Side-chain replacements in a minibinder against a RelE family toxin

The starting design is a 67-residue helical minibinder with this sequence: QSQAVRAERPYRSLLRVLRRRGPRASEEELALAARAIAAYRRGDFDAFRSIMIEHEPDFIIKDDERQ

Its target is a type II toxin-antitoxin system RelE family toxin from Candidatus Nanohaloarchaeota archaeon SVXNc: MEIVVEPGAKQDLKEIEGPVRQTIGKAIENLAEDPLPENSYVIYLPDNTEIQVLKLQEEDRNSKLNHRVTYDIVENDHVRVYGVFSRQSGYQNIKQNTAKRVE

Structure prediction before any mutation:
Amino acid sequence: MEIVVEPGAKQDLKEIEGPVRQTIGKAIENLAEDPLPENSYVIYLPDNTEIQVLKLQEEDRNSKLNHRVTYDIVENDHVRVYGVFSRQSGYQNIKQNTAKRVE
Amino acid sequence: QSQAVRAERPYRSLLRVLRRRGPRASEEELALAARAIAAYRRGDFDAFRSIMIEHEPDFIIKDDERQ
Repeated sequence: MEIVVEPGAKQDLKEIEGPVRQTIGKAIENLAEDPLPENSYVIYLPDNTEIQVLKLQEEDRNSKLNHRVTYDIVENDHVRVYGVFSRQSGYQNIKQNTAKRVE
Repeated sequence: QSQAVRAERPYRSLLRVLRRRGPRASEEELALAARAIAAYRRGDFDAFRSIMIEHEPDFIIKDDERQ
């Protein structure tokens, strides 16, 4: 399955520290083979559109990995990645920024 | 058109979240999940969707909390 990374998500990744960015990038690539992994779930955007979230978090409190990737699965054709956010930014920020990019 | 098709992903998402939280879920979270599961299983997809939209932060936000 193809992965399409929207321009906003590419920009989000550019702002993340290199090692953490590489870890997130590999996790995104893995969606091509497993688009609904055990660390994914559904949230609802303000207009009630369903969106997938990939939870990327390490248990080590010194780890800088605590991120959420918003994406959708377009039939059996491709995965579309809308954003990459720090969990610390909050769910309202994640939803609002993703909603702007789904259009 | 098919409400069952639109409900399948959020239903499976609910089951995954509940599986991960199970031991840490509050009595209120378990009751809410049970209502949503019951609605889905009886084919009341309007009720299921309403529960998921209205209470989604309880399942999702608390699943995302550390601990």

All structures and binding effects described here are computed, and none is a laboratory measurement.

The binder's first helix lies along target residues E38 to V42, where S13, R16 and R20 hydrogen-bond to the backbone and R19 pairs with target E38. Nearer the N-terminus, binder R9 pairs with target D72. The third helix packs M52, I53 and E56 on target Y44, I60 on target Y41, and I61 on target Y91. Near its end, binder D64 meets target K55, R68 and R87.

Each trial alters the parent, the best design so far. Replacements are always in the binder and come in groups, so explanations are inferences. Target residues are marked as such.

Trial 1, M52Y+I53K+E56M+I61E, is predicted to boost binding greatly. M52 only packs on target Y44, whereas Y52 also packs on target V42 and hydrogen-bonds to its backbone. K53 stays on target Y44 but leaves N48. M56 gives up the glutamate's contacts with target I43, Y44 and K95, and E61 trades packing on target Y91 for a faint approach to R87. Tyrosine, a ring with a hydrogen-bonding tip, plausibly suits the exposed strand, though its share is not isolated. This design becomes the parent.

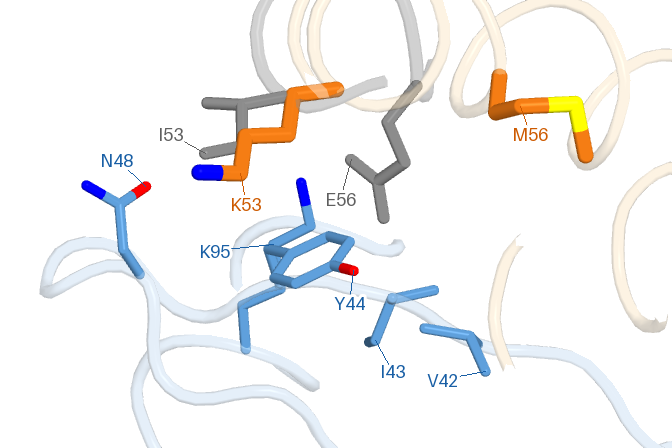
I53K and E56M near target Y44, N48 and K95, with old side chains gray, new ones orange and target residues blue. Throughout, dashed lines are the polar contacts of just the one model drawn; the discussion ignores those that don't recur across predictions.

Trial 2, R20E+F45L+Y52M+E61I, is predicted to diminish binding sharply. No reliable placement on the target emerges. Methionine cannot make Y52's hydrogen bond to target V42, and E20 puts an acid where arginine bonds to the backbone of target E38. In the parent, F45 and E61 have little or no target contact.

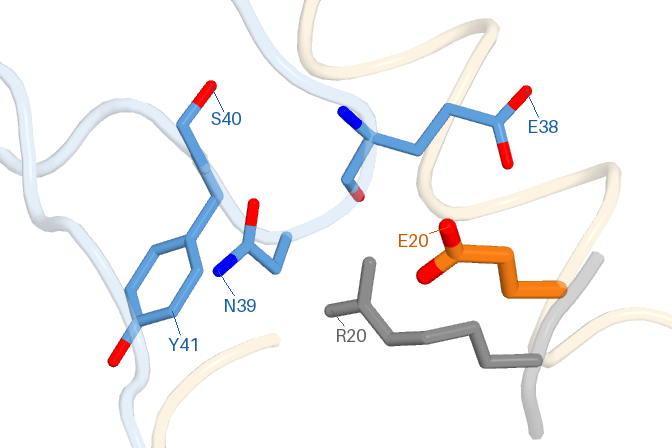
R20E beside target E38, N39, S40 and Y41.

In trial 3, R19E+Y52K+E61H+D64E is predicted to diminish binding severely, again leaving the complex uncertain. E19 would turn a salt bridge with target E38 into repulsion, and K52 lacks the ring that covers target V42 and Y44. E64 keeps its charge, but its extra length may fit poorly among target K55, R68 and R87.

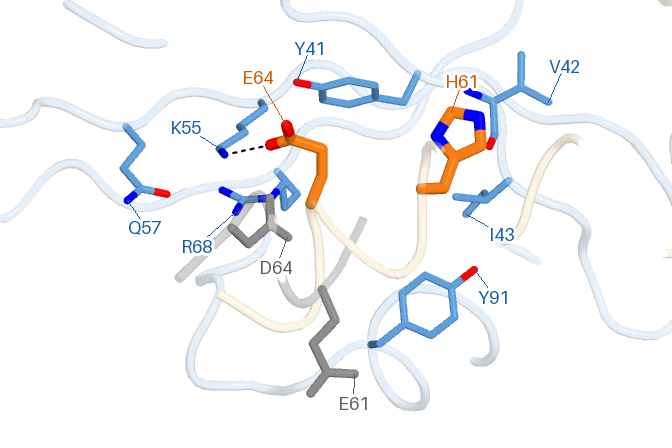
D64E and E61H with target Y41, K55, R68 and Y91.

Trial 4 makes R20K+Y52M+K53I+E61I and is predicted to diminish binding greatly. Positions 52, 53 and 61 revert to their starting residues. The isoleucines regain packing on target N48 and Y91, but M52 loses target V42. Binder K20 misses the backbone of target E38, and binder D63 lets go of target K55. The recovered packing apparently cannot offset the lost polar contacts.

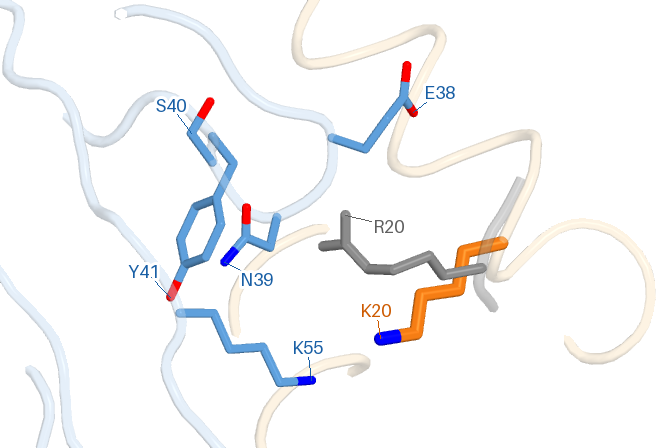
R20K near target E38, Y41 and K55.

Trial 5, R19Y+I60P+E61Q+R66L, is predicted to diminish binding steeply, with no dependable arrangement of the chains. Y19 cannot form the salt bridge to target E38, and leucine lacks the groups with which R66 bonds to the backbone of target R61, S63 and L65. Proline may distort the third helix just where I60 rests on target Y41.

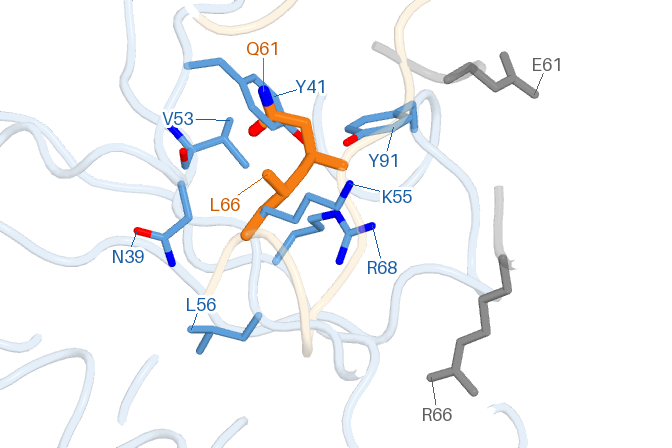
R66L and E61Q, laid onto the parent's pose, with target Y41, K55, R68 and Y91.

For trial 6, R9K+R16L+D64T+E65D is predicted to diminish binding heavily, and the binder's position is unresolved. Leucine's side chain cannot reproduce R16's hydrogen bonds to target S40. Threonine removes the charge that pairs D64 with target K55, R68 and R87. These changes seem likelier causes than the conservative ones at positions 9 and 65.

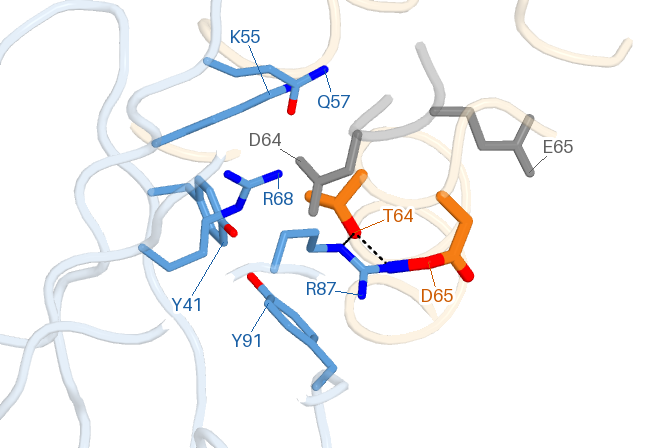
D64T and E65D near target K55, Q57, R68 and R87.

Trial 7, R9S+K53E+E61Q+R66E, is also predicted to diminish binding greatly, with no trustworthy pose. Serine is probably too short to reach target I73 as R9 does. Glutamate reverses the charge of K53, which lies on target Y44, and cannot donate R66's hydrogen bonds to the target loop. Together these changes make the binder much more negative.

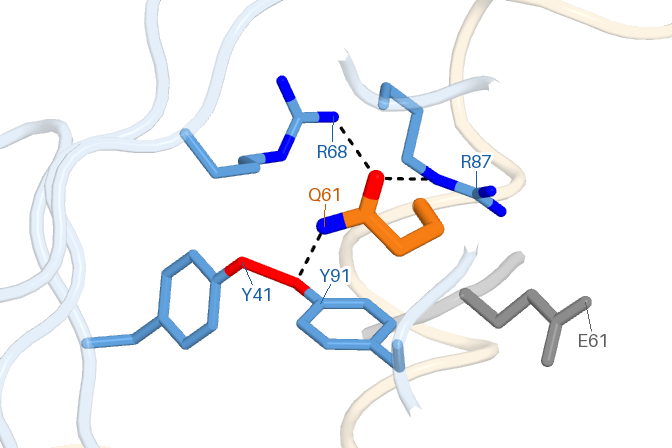
E61Q among target Y41, R68, R87 and Y91.

The replacements in trial 8, R9Y+Y52R+D64S, are predicted to diminish binding sharply. The binder finds no convincing placement. Separate parts of the parent's interface change together: R9 on target I73, the Y52 ring on target V42 and Y44, and the D64 charge in the target's basic cluster.

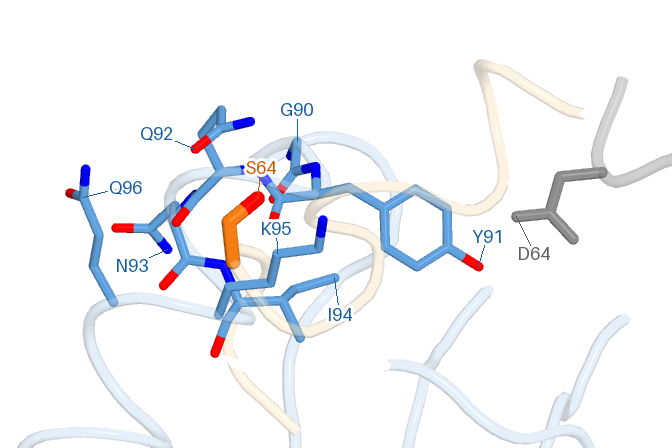
D64S, laid onto the parent's pose, with target residues G90 to Q96.

Trial 9, R20K+K53R+D63N+E65S, is predicted to diminish binding by a wide margin. R53 adds packing and a hydrogen bond to target N48, but K20 only grazes target E38 and S65 makes no lasting contact. N63 loses both the salt bridge and the backbone hydrogen bond that D63 makes with target K55. Since asparagine is close to aspartate in shape, the charge may matter here.

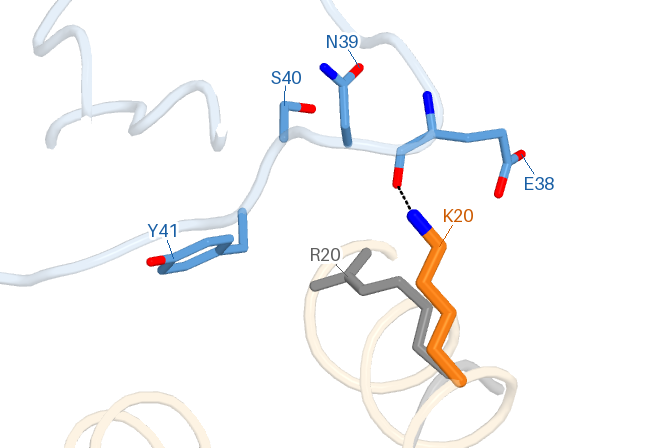
R20K alongside target E38, N39, S40 and Y41.

Trial 10, R16E+K53M+Q67E, is predicted to diminish binding, though less drastically. E16 still packs on target E38, but sets like charges together and loses the hydrogen bonds to target S40. M53 extends its packing to target N48, and E67 gains a salt bridge with target R61. These additions may cushion the loss at position 16.

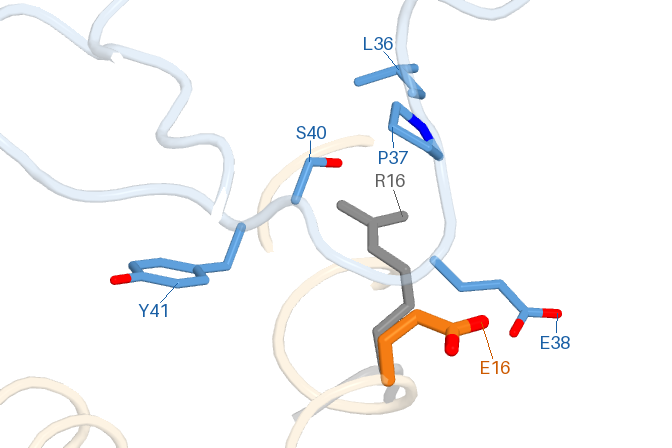
R16E with target L36, P37, E38 and S40.

In trial 11, R6Y+R20K+D63P is predicted to diminish binding greatly. Y6, like the arginine before it, hardly reaches the target, and K20 loses the bond to the backbone of target E38. P63 releases target K55, while neighboring D64 loses its salt bridges to target R68 and R87. Binder E61 picks up target R68 and Y41, which suggests that proline rearranges this end of the helix.

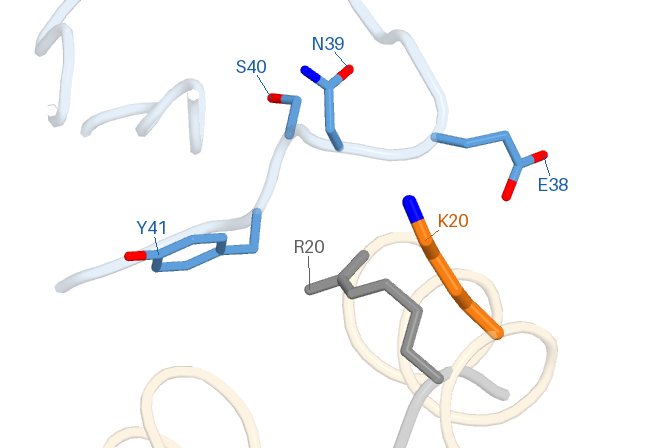
R20K next to target E38 and N39.

Trial 12, R20E+R49K+E65G, is predicted to diminish binding plainly, though not severely. E20 has no side-chain donor for the backbone of target E38, and positions 49 and 65 remain marginal. Elsewhere, hydrogen bonds vanish between binder R16 and target S40, binder D63 and target K55, and binder D64 and target Y91. Small shifts along the interface may contribute.

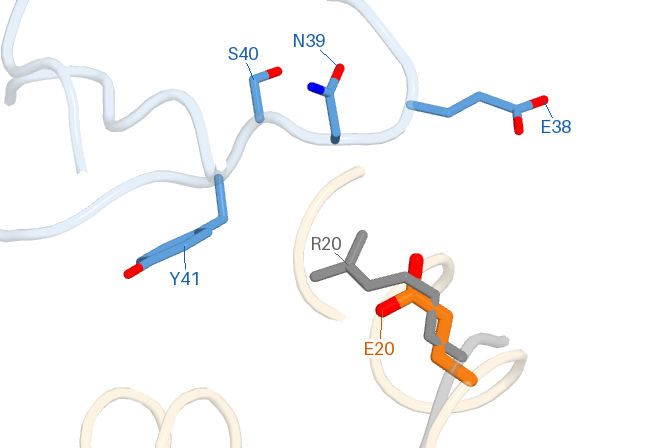
R20E facing target residues E38 to Y41.

Trial 13, S13Q+E61D+D63A+D64F, is predicted to diminish binding substantially, and the binder shifts. Q13 bonds to the backbone of target S40 instead of V42. A63 loses target K55, and F64 exchanges the aspartate's salt bridges for packing on target N39, Y41 and K55. D61 takes over target K55, R68 and Y91. An acid thus still occupies the basic site, but perhaps at the first helix's expense, since R16 loses its packing on target E38 and its backbone bond to S40.

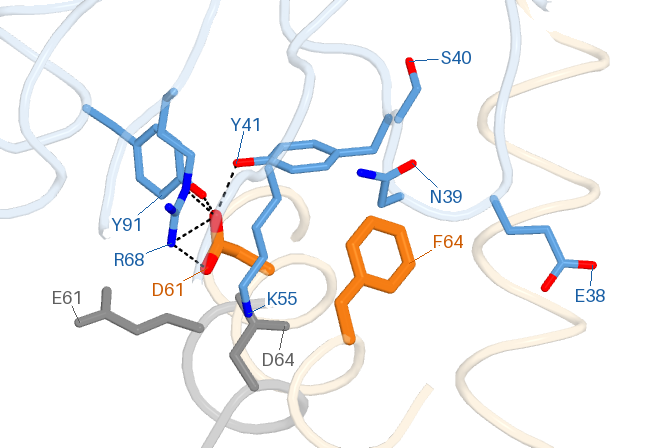
D64F and E61D near target Y41, K55, R68 and Y91, with the old binder laid onto the new pose.

With S13Y+K53Q+Q67A, trial 14 is predicted to diminish binding sharply, and no credible complex forms in the model. In the parent, little S13 sits against target Y41 and V42, where a tyrosine may not fit. Q53 could in principle still lie on target Y44, and Q67 has only a fleeting contact with target R61 to lose.

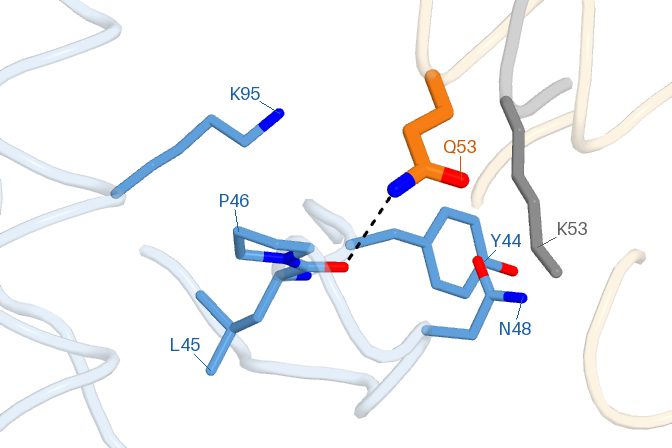
K53Q beside target Y44, P46 and N48.

Trial 15, S13N+R20Q+E61W, is predicted to diminish binding greatly. W61 packs broadly on target V53, R68, R87, Y91 and I94, where glutamate makes little contact. N13 keeps the backbone bond to target V42 but stops packing on it, while Q20 and R19 lose their links to target E38. The larger side chains may unsettle the first helix, so more packing need not mean a better design.

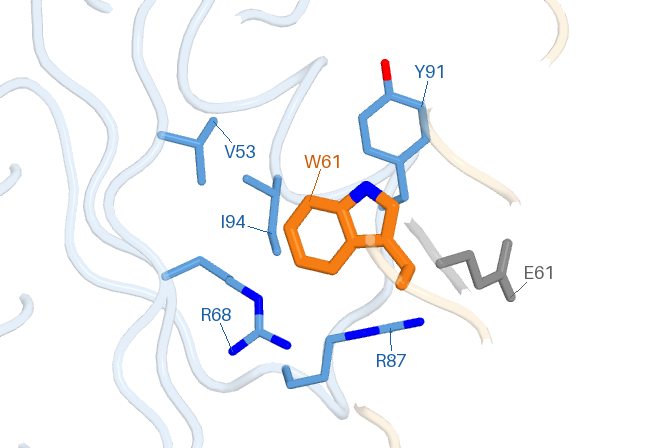
E61W among target V53, R68, R87, Y91 and I94.

Trial 16, R16A+D63S+E65I, is predicted to diminish binding steeply. A16 loses the hydrogen bonds to target S40 and scarcely reaches target E38. S63 still hydrogen-bonds to target K55 but cannot form a salt bridge, and I65 finds no stable partner. Binder D64 also loses its bond to target Y91. Both helices appear to lose polar support.

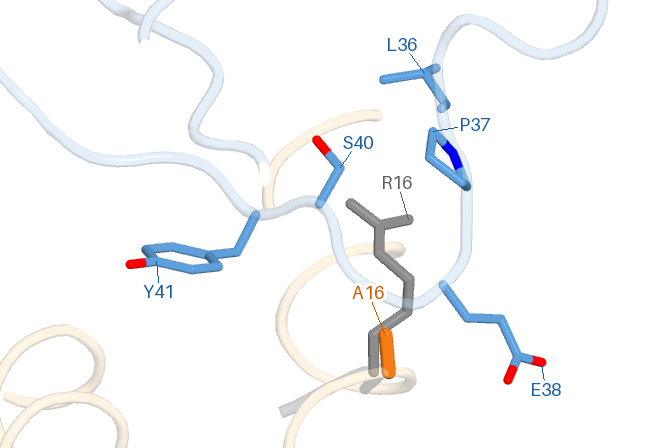
R16A near target P37, E38, S40 and Y41.

Trial 17, P10A+V17L+R20K, is predicted to boost binding greatly. L17 packs on target Y41, which the shorter valine only brushes. A10 keeps proline's contact with target V42 and may allow a more regular helix, consistent with new hydrogen bonds from binder Q1 and R6 to the backbone of target I73 and E50. Here K20 retains the backbone bond to target E38, unlike in trials 4, 9 and 11, so lysine's behavior seems to depend on its surroundings. All these replacements are kept.

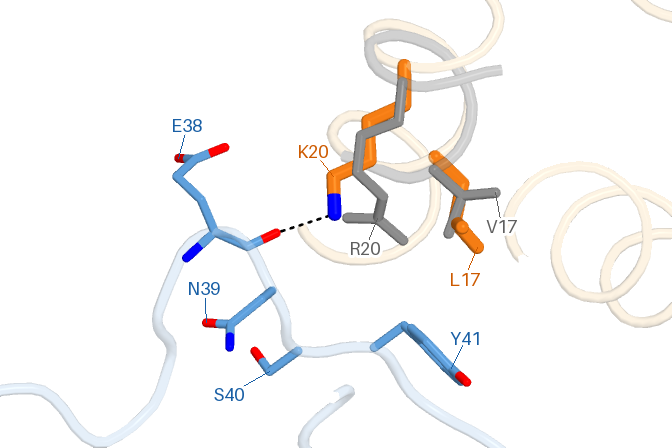
R20K and V17L with target E38, N39, S40 and Y41.

The best design comes from trial 17 and carries P10A+V17L+R20K+M52Y+I53K+E56M+I61E. It has a confidently modelled interface and is predicted to bind far better than the start: QSQAVRAERAYRSLLRLLRKRGPRASEEELALAARAIAAYRRGDFDAFRSIYKEHMPDFIEKDDERQ

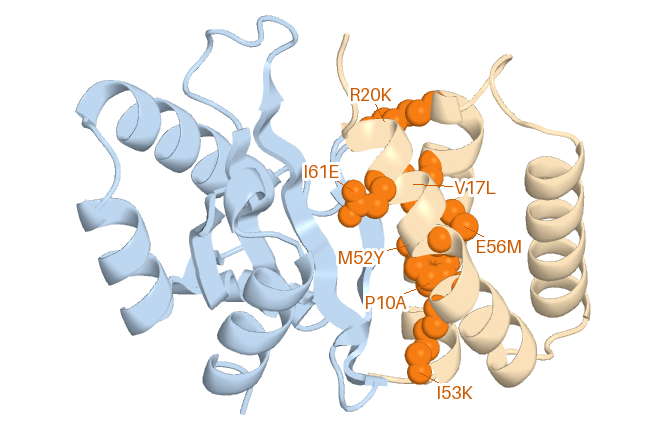
The whole final complex, with the target pale blue, the binder pale orange and side chains that differ from the start as orange spheres.

The predictions favor a binder that both covers the target's S40 to Y44 strand and hydrogen-bonds to its backbone. That means a small serine at binder position 13, arginine at 16 and tyrosine at 52. Alanine at 10 and leucine at 17 supply packing on target V42 and Y41, supported by I60 on target Y41 and K53 on target Y44.

Around that strand, the predictions favor complementary charge. Binder R6 and R9 meet the acidic patch at target E50 and D72, while R19 and a basic residue at 20 face target E38. Aspartates at binder positions 63 and 64, joined by E61, serve the basic cluster of target K55, R68 and R87.

The predictions weigh against enlarging binder residue 13, placing acids at 16, 19 or 20, replacing Y52 or either aspartate, and putting proline near the end of the third helix. These preferences all come from grouped replacements, so the overall pattern is firmer than the case for any single residue.